# Side-chain replacements in a minibinder against human B9 domain-containing protein 2

The starting design was an 83-residue minibinder that laid its first strand between two strands of its target, the C2 B9-type domain of human B9 domain-containing protein 2. All structures and binding effects described here were computed, not measured.

Target sequence: AEVHVIGQIIGASGFSESSLFCKWGIHTGAAWKLLSGVREGQTQVDTPQIGDMAYWSHPIDLHFATKGLQGWPRLHFQVWSQDSFGRCQLAGYGFCHVPSSPGTHQLACPTWRPLGS

Starting binder: MNPPDPNAPEVKFDIELYVKASDELLKMMAEHKAEKIGEEEGVDLEFVYEEYGKIPYYRYRSDKLIVDIWFEDGEMDVEIRPA

Predicted complex (target, then binder):
């Protein structure tokens, strides 16, 4: 059986930092094989001029083979900030499952901030 | 996986995804749903037939129930009625 996951990481909001980028990856169970695409990537930095919404519009285009429903794909991500000196700090992280039903889905994934930041 | 800390600052991360599954996987999803319905209703549902195309369709039945499952516009729809 095969699954295509096609879409984009639109962006993030609610962060007080002004320059943000995202590192992401896809985890799957042992029965899943990636046929095309890449399991991880990084967006460009976005610096919102107005408001607190960073927009990346970063494409996701993955093709998997699987034998069943176990180990369904999960997206993980980290939101990073970059200061005016080019130093990077982790601003947030989170996970969401790829939807387990066919069709178009809009996801607002839970995101946590590091407690020691 | 732990739930979000209710005291953590609220931030949002927005993703749009389109998921397309092969007919074999859609059938597995339908069979899994029919098994759960059978457990809830106390019956053994057996596969009757399927239809291919834009709206994949799967029928299951027992002596008491007919269960129809189909996939339309990215969603699983279910109908349960007396046999």

The binder's first strand made backbone hydrogen bonds with the target's His4 to Ser13 stretch on one side and its Gly103 to Cys109 stretch on the other. Along that strand, binder Phe13, Ile15, Leu17 and Val19 met largely nonpolar target residues. The binder's first helix rested Leu25 and Met29 against target Leu69 and Trp72. Each trial modified the current lead, the best design up to that point.

## Trial 1: K12G

Binder Lys12 made a backbone hydrogen bond with target Ser13. Predictions suggested that K12G might leave the binder about as potent as the starting design, and it was not adopted. Glycine kept the bond, which required no side chain.

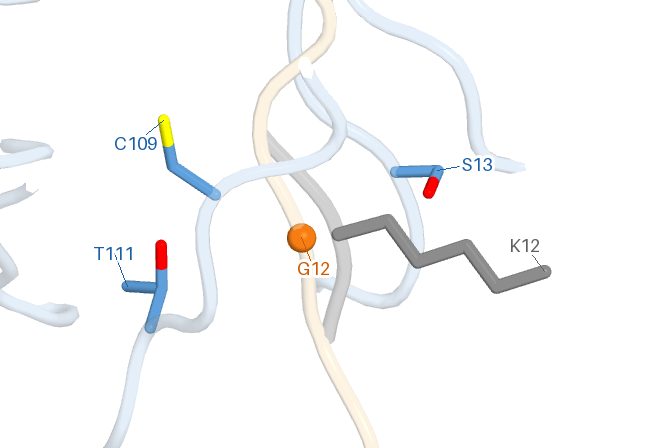
K12G near target Ser13, Cys109 and Thr111, with the old side chain gray, the new residue orange and target residues blue. Here and below, any dashes link polar atoms that lie close in one sampled model; the text counts only contacts that most of the models share.

## Trial 2: D14Y

Binder Asp14 paired through its backbone with target Ile10 and Gly11. D14Y was predicted to enhance affinity and gave the new current lead. Tyrosine kept the pairing, lay against target Ile10, Ala12, Ser13, Met53 and Ala108, and hydrogen-bonded to Ser13. Its ring probably covered surface that the short, charged aspartate had left exposed.

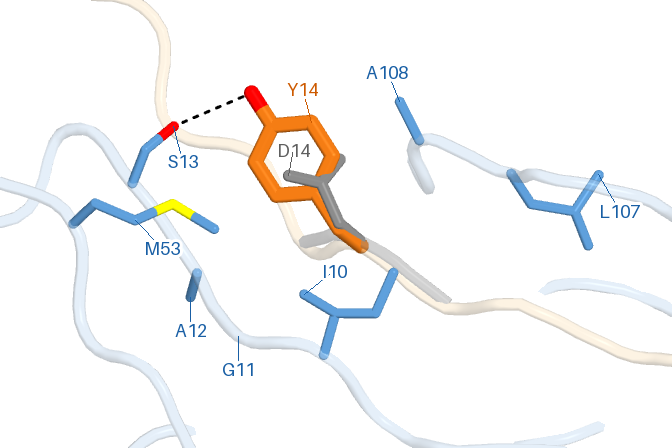
D14Y with target Ile10, Ala12, Ser13, Met53 and Ala108.

## Trial 3: K12G

Binder Lys12, still paired with target Ser13, was replaced again, now in the presence of Tyr14. Introducing K12G decreased predicted affinity, so lysine stayed. The backbone bond survived, but binder Tyr14 lost touch with target Ala12, and binder Glu24 and Met28 with target Ala1. These shifts did not clearly explain the difference from trial 1.

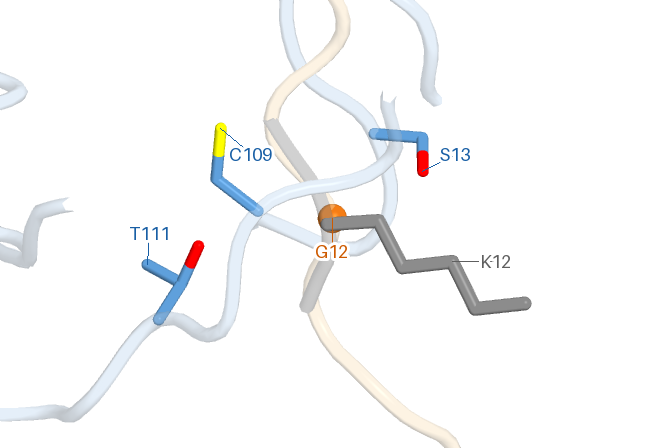
K12G beside target Ser13, Cys109 and Thr111.

## Trial 4: K12N+E16H+L25S

Binder Lys12 paired with target Ser13, while binder Glu16 hydrogen-bonded to target Gln8 and Gln106 and touched Ile10. Binder Leu25 rested on target Ala1, Val3 and Trp72. By calculation, K12N+E16H+L25S appeared to render the binder less potent than the current lead, and it was dropped.

Asn12 and His16 preserved the strand pairing, but histidine lacked glutamate's side-chain hydrogen bonds. Ser25 exchanged nonpolar contacts for a hydrogen bond to the backbone of target Glu2. Either loss could have contributed.

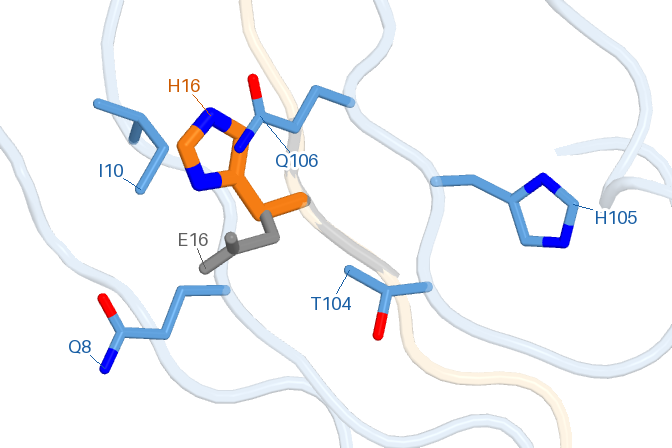
E16H with target Gln8, Ile10 and Gln106.

## Trial 5: L17F+K20H+M29D

Binder Leu17 touched target Val5 and Ile60, binder Lys20 paired with target His4, and binder Met29 lay against target Leu69 and Ser100. L17F+K20H+M29D was predicted to reduce affinity greatly and was rejected. The binder could not be placed reliably, leaving its new contacts unknown. Crowding by phenylalanine and a charge beside target Leu69 were both plausible causes.

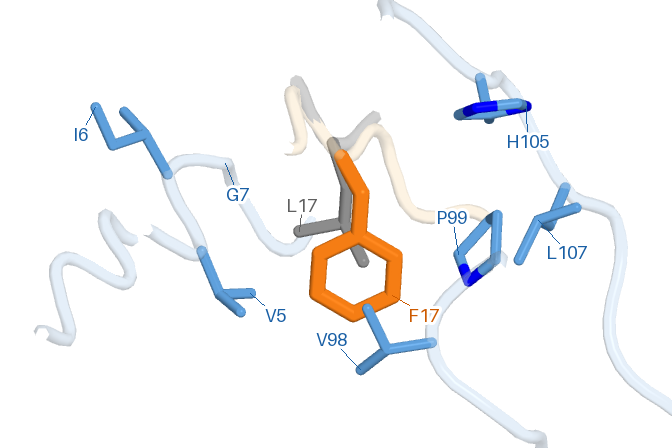
L17F with target Val5, Val98, His105 and Leu107.

## Trial 6: Y14E

Binder Tyr14 covered the patch around target Ile10, Met53 and Ala108. Introducing Y14E slightly decreased computed affinity, and tyrosine was retained. Glutamate, like the original aspartate, made only the backbone bonds to target Ile10 and Gly11. This supported the inference that the site suited an aromatic ring better than a carboxylate.

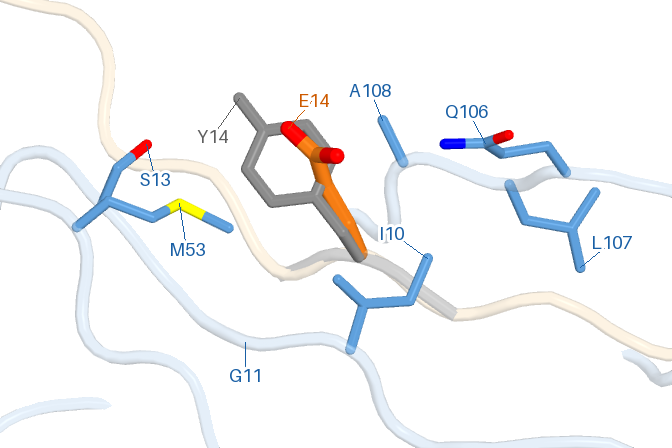
Y14E with target Ile10, Ser13, Met53 and Ala108.

## Trial 7: M1N+K12Y+L17N

Binder Met1 grazed target Leu115, binder Lys12 paired with target Ser13, and binder Leu17 sat against target Val5 and Ile60. Modelling indicated that M1N+K12Y+L17N might render the binder far less potent, and the current lead stood. No dependable bound arrangement emerged. Burying a polar amide at position 17 may have been costly, although its effect was not isolated.

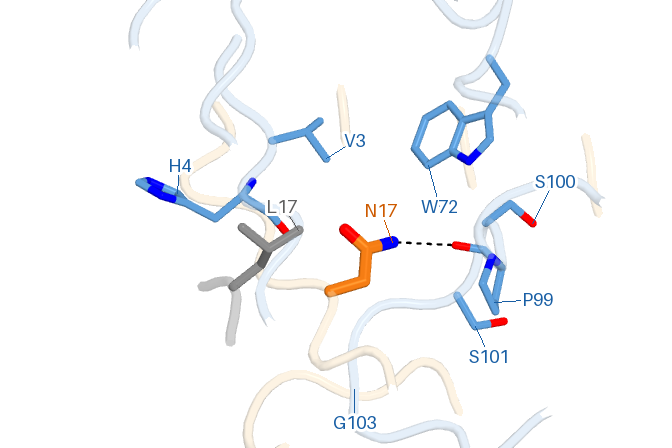
L17N, with the old binder laid onto the new pose, near target Val3, His4, Trp72 and Pro99.

## Trial 8: V19K

Binder Val19 touched target Pro102 and paired with Gly103. V19K was predicted to reduce affinity sharply and was discarded. This replacement alone left the binder's position uncertain. A long, charged side chain probably could not be accommodated where the compact valine had fitted.

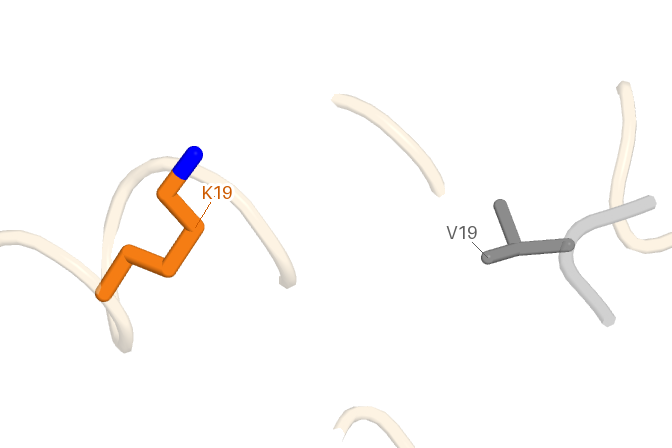
V19K, with the old binder laid onto the new pose and no target residue close enough to be drawn.

## Trial 9: F13V+I15L+G74S

Binder Phe13 contacted target Ile9, Cys22, Trp56, Phe77 and Cys109, and binder Ile15 met target Ile9, Leu75, Leu107 and Cys109. In a binder loop, Gly74 skimmed target Ser101, Pro102 and His105. Introducing F13V+I15L+G74S increased predicted affinity, and all three entered the current lead.

Val13 still touched target Phe77, while Leu15 reached target Ile9, Phe77 and Leu107. Ser74 met target Gly103 and hydrogen-bonded to the backbone of Thr104, and binder Val11 gained backbone bonding to target Thr111. The smaller residue at 13 may have let the strand settle, but the serine's new bond was another possible source of the gain.

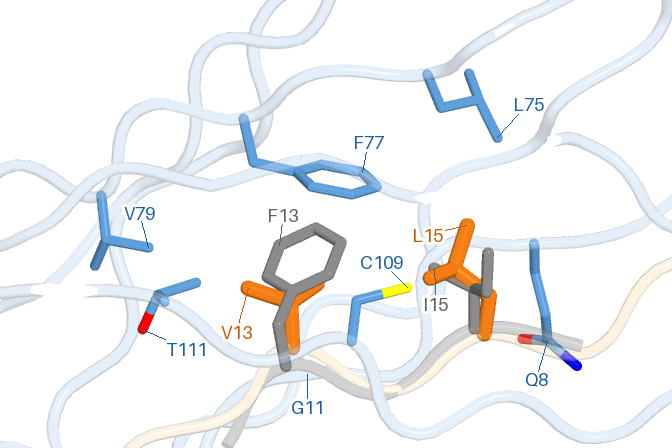
F13V+I15L with target Leu75, Phe77, Val79, Cys109 and Thr111.

## Trial 10: E75K

Glu75, on the binder's fifth strand, only brushed target Ser101 and Pro102. In the calculations, E75K seemed to leave the binder about equally potent, and it was not kept. Lysine was just as peripheral, which probably explained the tolerance of a reversed charge.

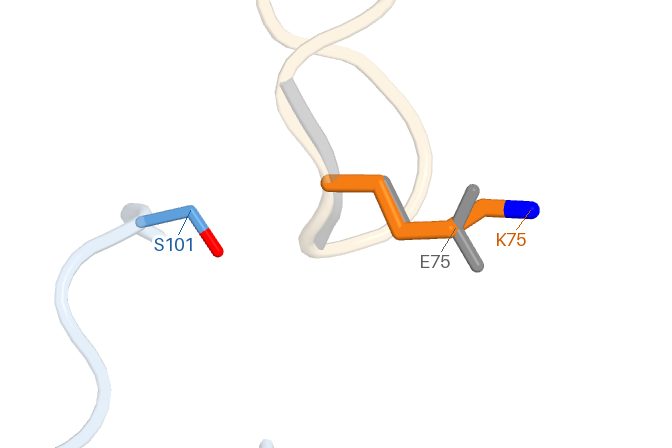
E75K near target Ser101.

## Trial 11: V13D+M29N+H32W

Binder Val13 touched target Phe77. In the binder's helix, Met29 met target Leu69 and Trp72, and His32 shared that leucine. V13D+M29N+H32W was predicted to reduce affinity severely and was rejected. The modelled complex was too uncertain to define contacts. A carboxylate beside target Phe77 was a likely liability, though the helix replacements could also have mattered.

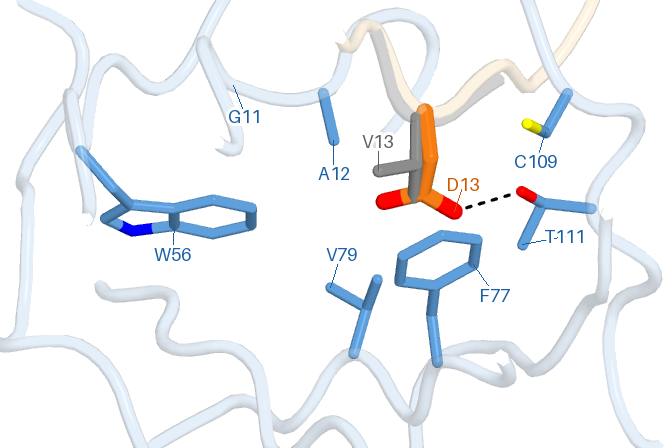
V13D with target Trp56, Phe77, Val79 and Cys109.

## Trial 12: V11R+E16R+M29I

Val11, in the loop before the binder's first strand, touched target Gly14, Phe15 and Thr111. Binder Glu16 now paired with target Gln8 and touched Thr104, without side-chain hydrogen bonds, and binder Met29 met target Leu69 and Trp72. Introducing V11R+E16R+M29I increased computed affinity, making this the current lead.

Arg11 kept the backbone bonding to target Thr111 and lay against target Gly14, Phe15 and, despite the like charge, Arg113. Arg16 stretched over target Gln8, Ile10 and Gln106, while Ile29 retained methionine's partners. Arginine's long chain may have improved surface coverage, but no replacement could be credited separately.

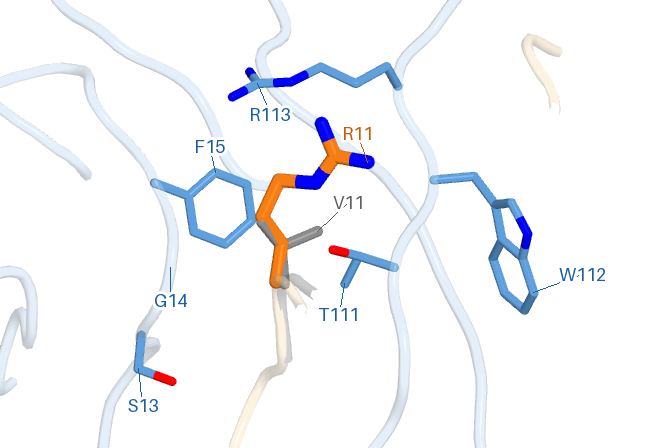
V11R with target Gly14, Phe15, Thr111 and Arg113.

## Trial 13: M1V+R16L+L17S

Binder Met1 touched target Tyr93 and Trp112, binder Arg16 covered target Gln8, Ile10 and Gln106, and binder Leu17 met target Val5, Ile60 and Leu107. Predictions suggested that M1V+R16L+L17S might render the binder less potent, and it was set aside.

Of those side-chain contacts, Val1 kept only target Tyr93, Leu16 only target Ile10, and Ser17 none. Backbone pairing at 16 and 17 persisted, pointing to lost packing as the likely cost.

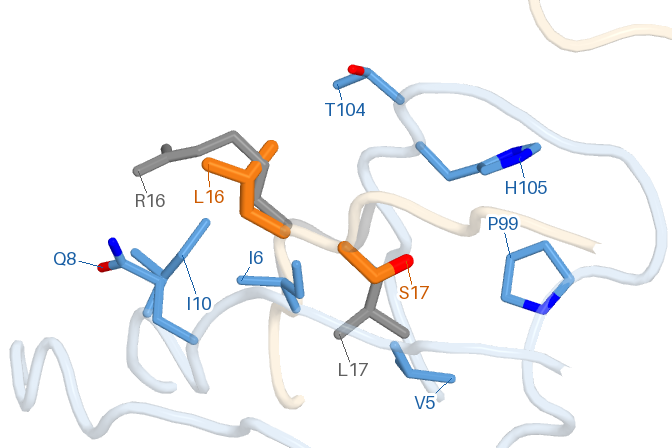
R16L+L17S with target Val5, Gln8, Ile10 and His105.

## Trial 14: A21M

Ala21, at the end of the binder's first strand, scarcely reached target Glu2, Val3 and Pro102. A21M was predicted to enhance affinity and joined the current lead. Methionine extended to target Trp72, Ser100, Ser101 and Pro102. Its flexible, nonpolar chain apparently filled space that alanine's methyl group could not.

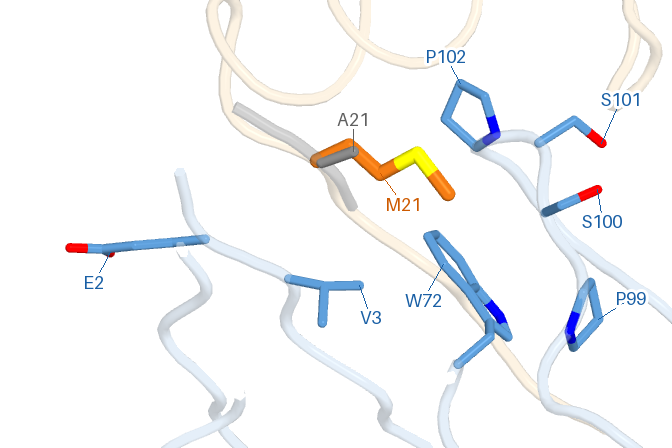
A21M with target Trp72, Ser100, Ser101 and Pro102.

## Trial 15: M28K

Met28, in the binder's first helix, rested on target Ala1 and Leu69. Introducing M28K left predicted affinity essentially unchanged, so methionine stayed. Lysine lost target Ala1 but still touched Leu69, its hydrocarbon stem presumably standing in for methionine.

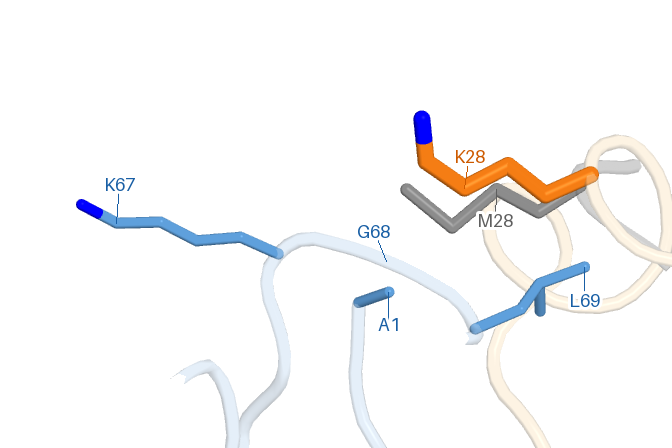
M28K with target Ala1, Lys67, Gly68 and Leu69.

## Trial 16: K12G

Binder Lys12 now touched target Cys109 besides pairing with Ser13. As modelled, K12G appeared to leave the binder about as potent as the current lead, and it was not adopted. Glycine gave up the cysteine contact but kept the backbone bond. Binder Tyr14 again lost target Ala12, so that loss alone was unlikely to explain trial 3.

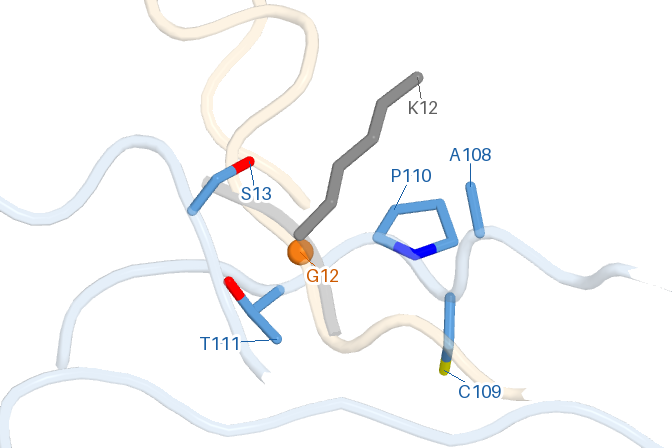
K12G with target Ser13, Cys109, Pro110 and Thr111.

## Trial 17: A8F+L26I+E72Q

Binder Ala8, in a loop, and Glu72, on the fourth strand, had no persistent target partners, while the helix residue Leu26 touched target Pro102. A8F+L26I+E72Q was predicted to preserve affinity, and the current lead was retained.

Ile26 kept the proline contact, and Gln72 remained unengaged. Target Arg113 left binder Arg11, met Phe8 and formed a salt bridge with binder Asp5. These loop contacts brought no evident net benefit, perhaps because water competed for them.

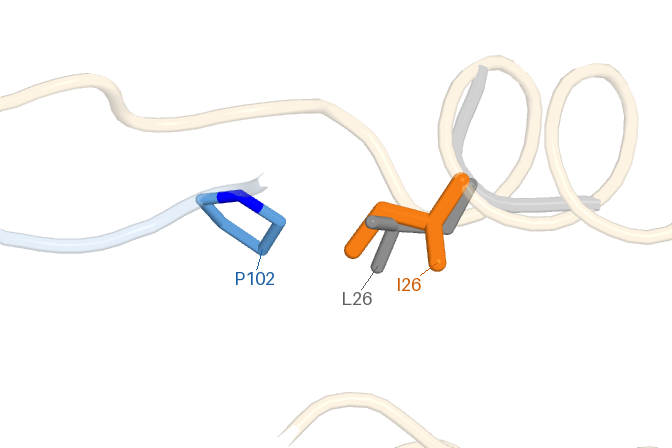
L26I beside target Pro102.

## The resulting design

The best design overall carried V11R+F13V+D14Y+I15L+E16R+A21M+M29I+G74S. It was predicted to bind far better than the starting design, through a confidently modelled interface.

Final binder: MNPPDPNAPERKVYLRLYVKMSDELLKMIAEHKAEKIGEEEGVDLEFVYEEYGKIPYYRYRSDKLIVDIWFEDSEMDVEIRPA

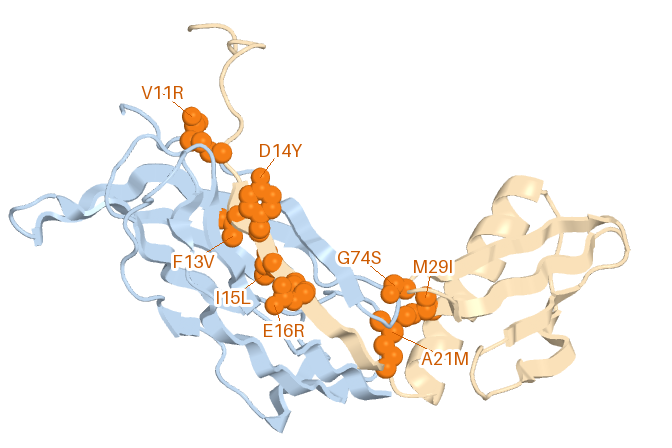
The whole final complex, with the target pale blue, the binder pale orange and side chains that differ from the start as orange spheres.

## What the predictions favored

The predictions favored a binder strand paired with the target along both edges, with nonpolar side chains at alternating positions. Binder Val13 and Leu15 suited the region around target Phe77, Leu17 met target Val5 and Ile60, and Val19 fitted against target Pro102. Two gains were individually attributable, and both added reach: an aromatic Tyr14 over target Met53 and Ala108, and a long, nonpolar Met21 toward target Trp72.

Around this core, the favored binder held nonpolar helix residues at 25 and 29 against target Trp72. It also carried long arginines at 11 and 16 and a small hydrogen-bonding serine at 74, though these were supported only in combination. Binder positions 28 and 75 tolerated lysine, while removing the side chain at 12 never helped.

The predictions argued most directly against lysine at binder position 19 and, more mildly, an acidic residue at 14. Evidence from combined replacements also discouraged a charge at 13, polar or bulkier residues at 17, and small polar residues at 25 and 29.